# Editing a minibinder against an IS200-like transposase domain

The starting design was a 65-residue minibinder that lay against its target with one strand, two helices and the loops between them. The target was a transposase IS200-like domain-containing protein from Acidobacteriota.

Starting design: QPPRIRIYDDGSGEDNPEYQELLAQMEAIADELEAAGDDEDDDDIVFRLHEEFEDLFERLEEVVQ

Target, possibly one domain of the full protein: MTEGLHRFYGGNDLHFLTFSCYQRRPLFRNEAYCDLFLKILDRVRRRYRFVVLGYVVMPEHVHLLVSEPQRETLSTAIQALKLGVVRSMQCSSGSVVAAAPRSRESCETWGTPVHPDRFWQARFYDFNVWTERKRIEKLRYIHRNPVERGLVSSPEQWRWSSFRWYLCGEVGPVRIDDTHIMAMKIRPPAA

Structure prediction before any mutation:
């Protein structure tokens, strides 16, 4: 276990990832979807054995800073994340009114699994992060994104990012590995 | 040679000249991001470069729909 963490800190295994909702629809304006995404992210990170250093859920897209998975590939882990979110959203949104659906399209939506490329865009991109300098830059970008996009006036006001962990140690739905911070001496963003 | 950026897809854009042009522009932005510093003076530039990169990626996805 400790040996695996050293490989995660060993430099060139970090990834800054971005993936978007289908047709960049603002599906994550629904707060329940944000909470669900982070719950599934924490489950997937344990299953595929990778560390999350930072995250933000934006209305139309997600940014992550993560280590290389110890199990399977990065592509496989991200696909499982996307699929897990879609399947769980179908269960969570099953609280639609008990009245009988009026159309076949409504029934198909409720009873048909949503393929990941109907909720998510099929593609995602990955910046390889090889230096502590770039890790700091990506974390700053992640945490400032809601402010720069005008969603909140300061980073601590956006509940669906890792900023509060770095600011004050607030434990969120996704475990952040602070061992990485100590080894890299990443500074918290200034207020 | 490992690339600084990677797009995970099914390879459907490799024969599309517009896709390839957008990818080349994204790679140029990634080079600028790598060269940018990480101090306070660079934050505005870094944010704009990321936003330009994301805009190009959005256009790239539209080309292959």
């Amino acid at each position: 276990m400790t040996e695996g963490l050293h490989r995660f800190y060993g430099g060139n295994d970090l990834h800054f990832l971005t993936f978007s909702c289908y047709q960049r629809r603002p599906l994550f304006r629904n707060e329940a979807y944000c909470d669900l995404f982070l719950k599934i992210l924490d489950r997937v990170r344990r299953r595929y054995r990778f560390v999350v250093l930072g995250y933000v859920v934006m209305p139309e897209h997600v940014h992550l800073l993560v280590s290389e998975p110890q199990r399977e590939t990065l592509s496989t882990a991200i696909q499982a994340l996307k699929l897990g979110v879609v399947r769980s959203m179908q269960c969570s949104s099953g609280s639609v009114v008990a009245a009988a659906p009026r159309s076949r399209e409504s029934c198909e939506t409720w009873g048909t699994p949503v393929h990941p490329d109907r909720f998510w865009q099929a593609r995602f991109y990955d910046f390889n992060v090889w230096t502590e300098r770039k890790r700091i830059e990506k974390l700053r970008y992640i945490h400032r994104n809601p402010v720069e996009r005008g969603l909140v006036s300061s980073p601590e006001q956006w509940r669906w990012s890792s900023f509060r962990w770095y600011l004050c140690g607030e434990v969120g739905p996704v475990r952040i590995d602070d061992t990485h911070i100590m080894a890299m001496k990443i500074r918290p963003p200034a207020a | 040679q490992p690339p600084r950026i990677r797009i995970y897809d099914d390879g459907s854009g490799e024969d599309n000249p517009e896709y390839q042009e957008l990818l080349a522009q994204m790679e140029a932005i990634a080079d600028e991001l790598e060269a940018a510093g990480d101090d306070e003076d660079d934050d505005d530039i870094v944010f704009r470069l990321h936003e330009e990169f994301e805009d190009l990626f959005e256009r790239l996805e539209e080309v292959v729909q």

All structures and outcomes here were computed, with each effect judged by comparing predicted interfaces and none measured.

The binder's strand and the loop before it paired with the backbone of target F124, D126 and N128. Its first helix rested on target F127, while its second ran across target Y141, Y125 and R123. Acidic binder loops faced target R123 and R140. Each mutant was made from the running best, initially this design, and compared with it.

## The second helix and the paired strand

E61R reversed the charge of a second-helix glutamate that lay against target Q121. The mutant ranked far worse and was dropped. It could not be placed reliably on the target, so its contacts are unknown, but repulsion from nearby target R123 is a plausible cause.

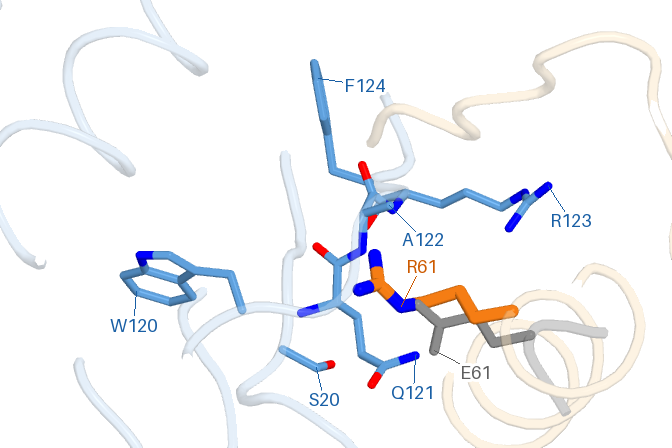
E61R overlaid on the earlier pose near target S20, Q121 and R123, with the old side chain gray, the new one orange and target residues blue. Throughout, dashed lines are the polar contacts of just the one model drawn; the text counts only contacts that most of the models share.

Y8Q+A36Q changed a strand tyrosine that touched target S75, F124 and D126, and a loop alanine whose backbone hydrogen-bonded to target R133 and K134. The ranking hardly moved, and neither edit was kept. Binder Q8 still paired with target F124, and binder Q36 still bonded to target K134, so the surviving backbone bonds may have sufficed.

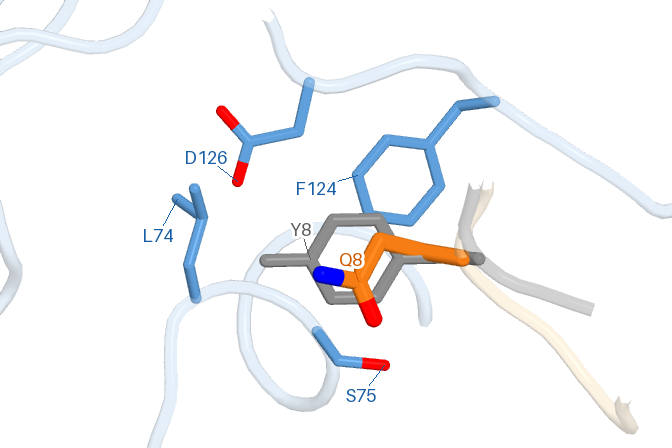
Y8Q beside target S75, F124 and D126.

R4S shortened the residue just before the strand, which paired with the backbone of target N128 and leaned on target W130. This mutant ranked far worse and was discarded. No dependable pose emerged. Serine can make the same backbone bond, which suggests that the larger side chain had helped seat this segment.

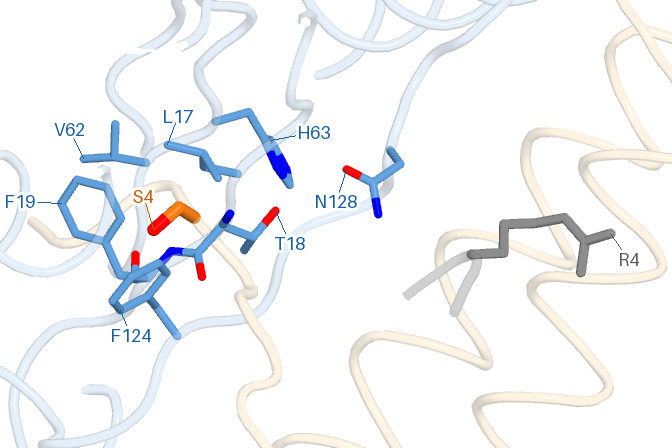
R4S overlaid on the earlier pose, with target residues including F19, F124 and N128.

I5F put an aromatic ring in place of a strand isoleucine resting on target F127. It ranked better and became the running best. Binder F5 touched the same residue, probably with a broader surface, since aromatic rings pack well together.

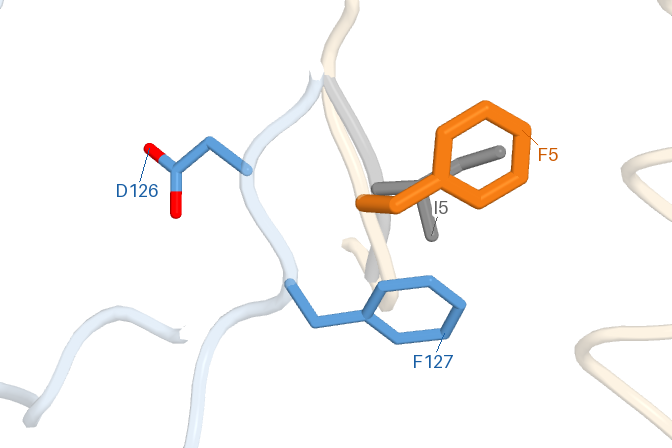
I5F next to target D126 and F127.

## The middle of the second helix and the acidic loop

E51Q neutralized a glutamate that hydrogen-bonded to target Y141 and formed a salt bridge with target R149. The mutant ranked about level and was not adopted. The glutamine only grazed those residues, suggesting that the original bonds had contributed little overall.

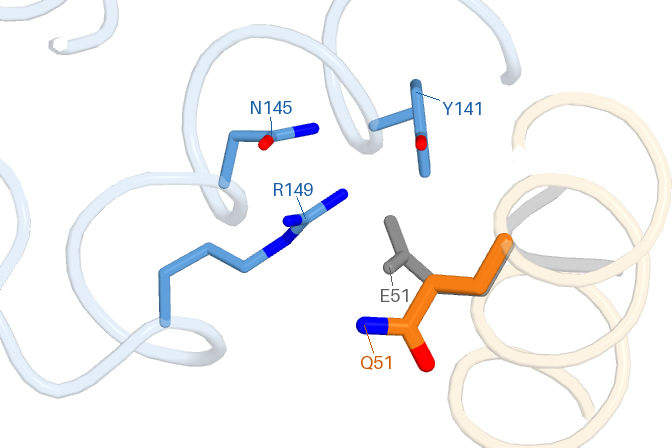
E51Q near target Y141, N145 and R149.

G37E+E54D altered a loop glycine that scarcely reached target R133 and a helix glutamate that bonded to target Y141 and R149. The pair ranked better, and both edits were carried forward. Binder E37 formed a salt bridge with target R133, while binder D54 nestled against target Y125 and Y141 and hydrogen-bonded to both. Either change could have helped, and this mutant alone could not separate them.

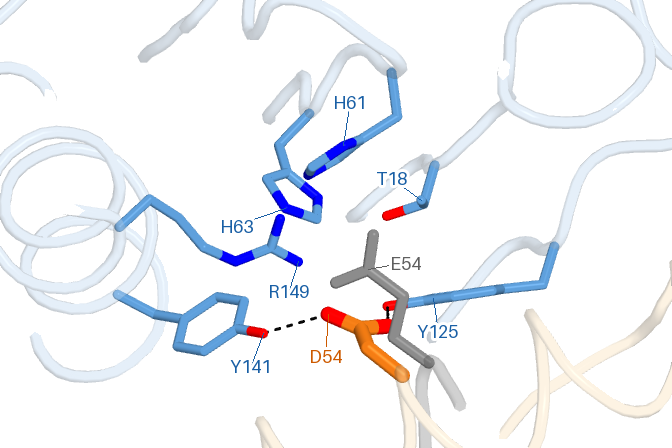
E54D among target H63, Y125, Y141 and R149.

E58F replaced a helix glutamate lying against target R24. With the ranking essentially unchanged, the running best stayed. The ring touched target T18, R24 and H61, but the wider packing may only have made up for losing a negative charge beside an arginine.

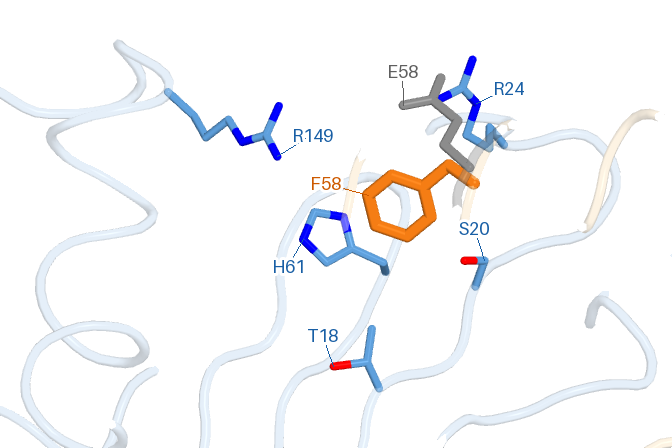
E58F facing target T18, R24 and H61.

D54E restored the longer acid where aspartate had bonded to target Y125 and Y141. It ranked worse, so aspartate remained. The glutamate reached target R24, H61 and R149 and still bonded to target Y141, but both it and binder H50 lost their hydrogen bonds to target Y125. This reversal isolated position 54, where a short acid fitted between the tyrosines seemed more valuable than extra salt bridges.

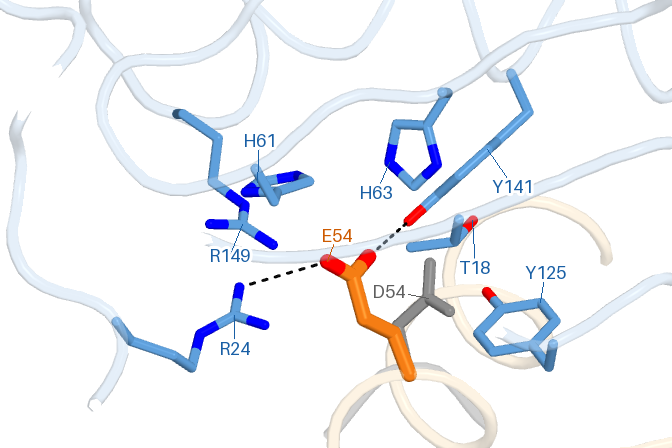
D54E with target R24, H61, Y125, Y141 and R149.

## The N-terminal loop and the helical face

R4F exchanged an arginine that now lay on target F127 and paired with the backbone of target N128. The mutant ranked better and took over as the running best. Binder F4 kept those contacts and also packed against target N128, while binder F5 reached target Y125 and binder D10 met target A122. Taken with the serine result, this suggested that position 4 needed packing surface more than charge.

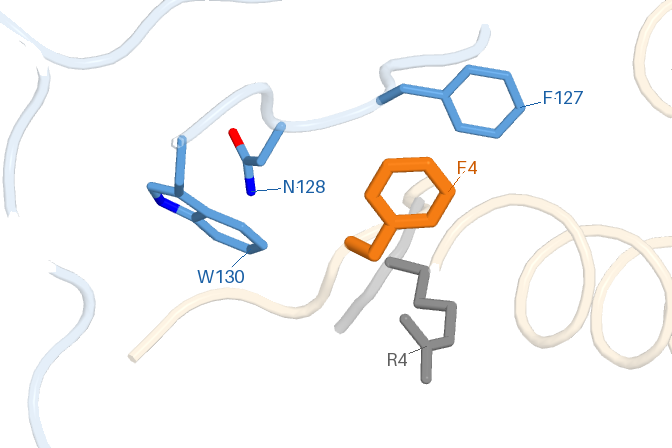
R4F beside target F127, N128 and W130.

F47E put an acid in place of a second-helix ring that rested on target Y141, R144 and E148. It ranked worse and was set aside. The glutamate gained a salt bridge to target R144, but left target Y141 and sat close to the negative charge of target E148. Lost packing and repulsion probably outweighed the new bridge.

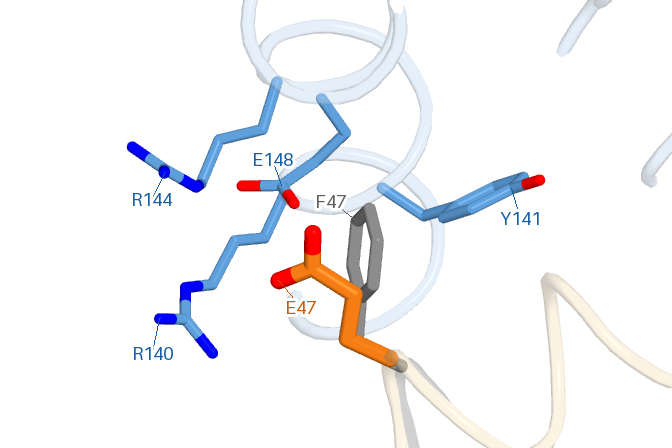
F47E among target Y141, R144 and E148.

A36Q, now made alone, enlarged the loop alanine whose backbone bonded to target K134. The result ranked worse, and alanine stayed. The glutamine made only glancing contact, and binder E34 also lost its backbone bond to target K134. The loop may have shifted. Since the edit had been tolerated alongside Y8Q in the starting design, its cost apparently depended on the surrounding sequence.

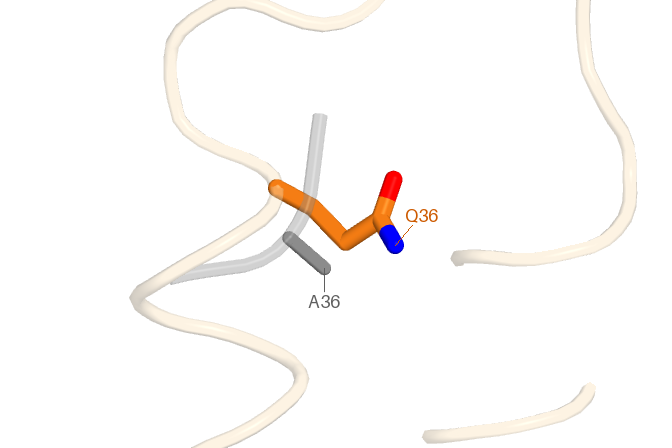
A36Q, with no target residue near enough to be drawn.

E61K swapped in a lysine for the glutamate that hydrogen-bonded to target S20 and touched target Q121 and R123. This ranked far worse and was rejected. The lysine kept the same partners, so its contacts alone did not explain the drop. Arginine had fared similarly, however, which pointed to positive charge beside target R123 as the likely problem.

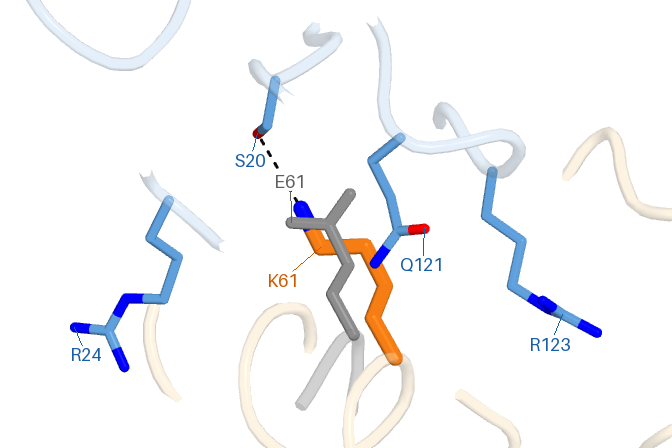
E61K near target S20, R24, Q121 and R123.

## Side chains along the strand and second helix

R6L changed a strand arginine that engaged target D126 through its backbone. The mutant ranked worse, leaving arginine in place. Leucine preserved the pairing and added contact with target F8, although binder F5 slipped off target Y125. The contacts gave no clear cause, but a positive charge near target D126 may have been useful here.

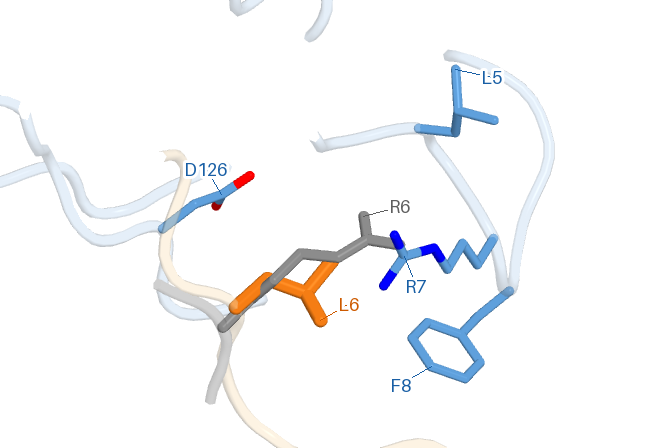
R6L beside target F8 and D126.

F47E+H50F altered the ring lying on target Y141, R144 and E148, along with a histidine that touched target F16, F127, K138 and Y141 and hydrogen-bonded to target Y125 and K138. The combination ranked far worse and was abandoned. Binder E47 again sat near target E148, and binder F50 lost the hydrogen bonds and the contact with target F16. Because F47E alone had cost less, the histidine probably supplied polar bonds that a hydrocarbon ring could not replace.

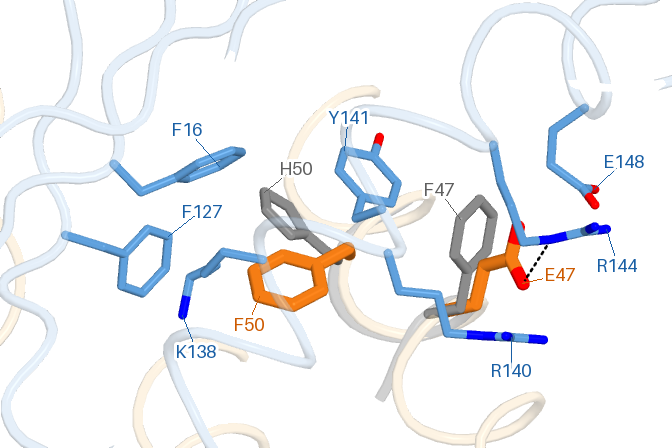
F47E+H50F with target F16, K138, Y141, R144 and E148.

Y8R replaced the strand tyrosine spread across target S75, F124 and D126. It ranked worse, so tyrosine was retained. Arginine kept the backbone pairing and formed a salt bridge with target D126, but no longer touched target S75. Glutamine had also given up that contact in a double mutant that ranked level, so arginine's charge or length was the likelier cause.

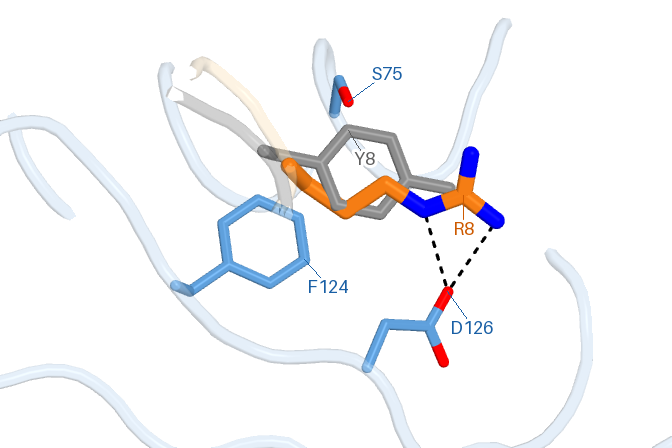
Y8R against target S75, F124 and D126.

## The edges of the interface

Q1T+L60Q changed the binder's first residue, which brushed target R187, and a helix leucine in faint contact with target R123. Together they ranked worse, and neither was kept. Binder T1 had no lasting partner. Binder Q60 hydrogen-bonded to target R123, while binder D10 lost its salt bridge to that arginine. Competition for the arginine was possible, though neither edit was tested alone.

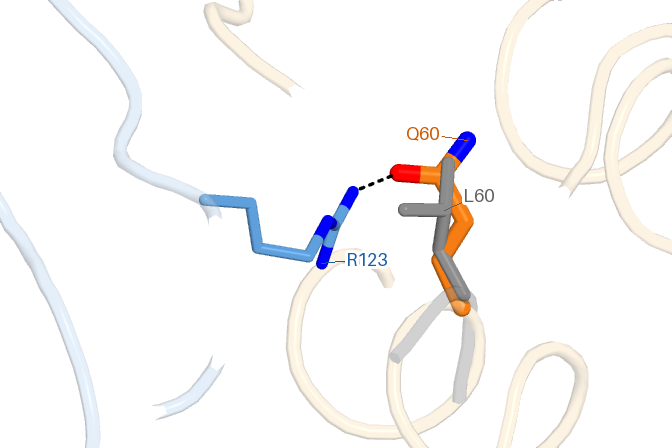
L60Q next to target R123.

F4W enlarged the ring packed against target F127 and N128. Tryptophan ranked worse than phenylalanine, which stayed. It kept the backbone bond and reached target W130, but stopped packing on target N128. The position seemed to reward a particular fit more than sheer bulk.

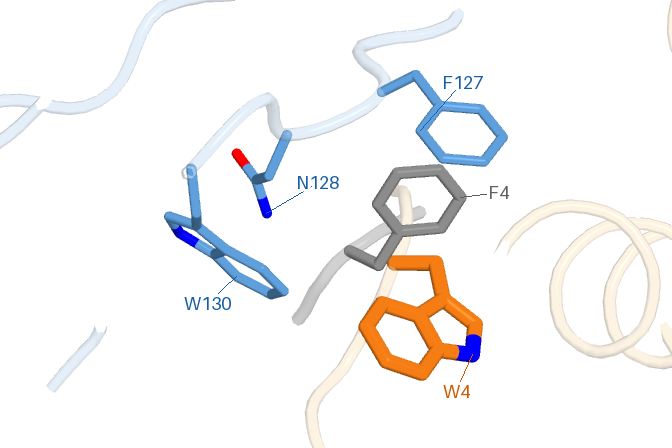
F4W beside target F127, N128 and W130.

D10N removed the charge from a loop aspartate that touched target A122 and formed a salt bridge with target R123. This mutant ranked worse and was not carried forward. Asparagine lost the bridge and only skimmed target A122. As the two side chains are nearly the same size, charge was probably what mattered.

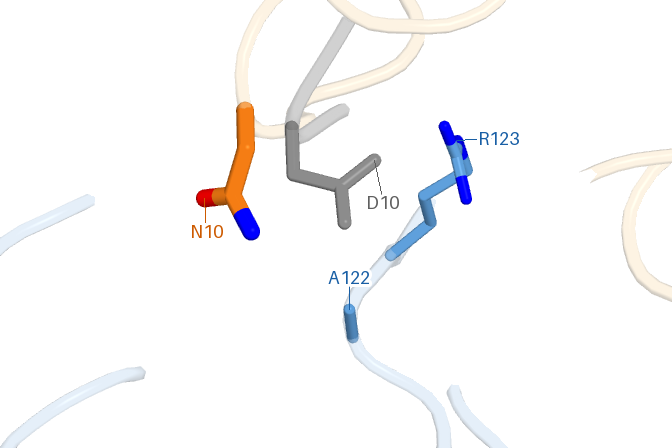
D10N near target A122 and R123.

## The whole interface

The best design overall carried R4F+I5F+G37E+E54D. It ranked far better than the start, and its interface was predicted with confidence.

Final design: QPPFFRIYDDGSGEDNPEYQELLAQMEAIADELEAAEDDEDDDDIVFRLHEEFDDLFERLEEVVQ

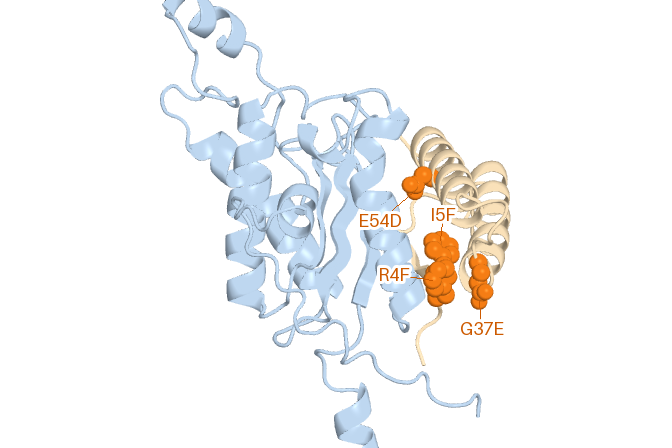
The final complex, with the target pale blue, the binder pale orange and side chains that differ from the start as orange spheres.

The predictions favored a binder strand paired with target F124, D126 and N128, with phenylalanines at binder positions 4 and 5 against target F127. On the second helix, they favored an aromatic ring at 47 against target Y141, a hydrogen-bonding histidine at 50, and a short acid at 54 between target Y125 and Y141. Binder F53 and F57 also covered target Y125, but were never varied.

Around the target's arginines, the predictions generally favored acids: binder D10 and E61 near target R123, and possibly binder E37 near target R133, although that edit was never isolated. Binder positions 51 and 58 each tolerated an uncharged replacement.

The clearest things to avoid in the binder were positive charge at 61, serine at 4, and the joint loss of F47 and H50. Tryptophan at 4, leucine at 6, arginine at 8 and, in the later design, glutamine at 36 were also disfavored. New salt bridges at binder positions 8, 47 and 54 all came with worse rankings, so an added charge pair was not enough to improve predicted binding.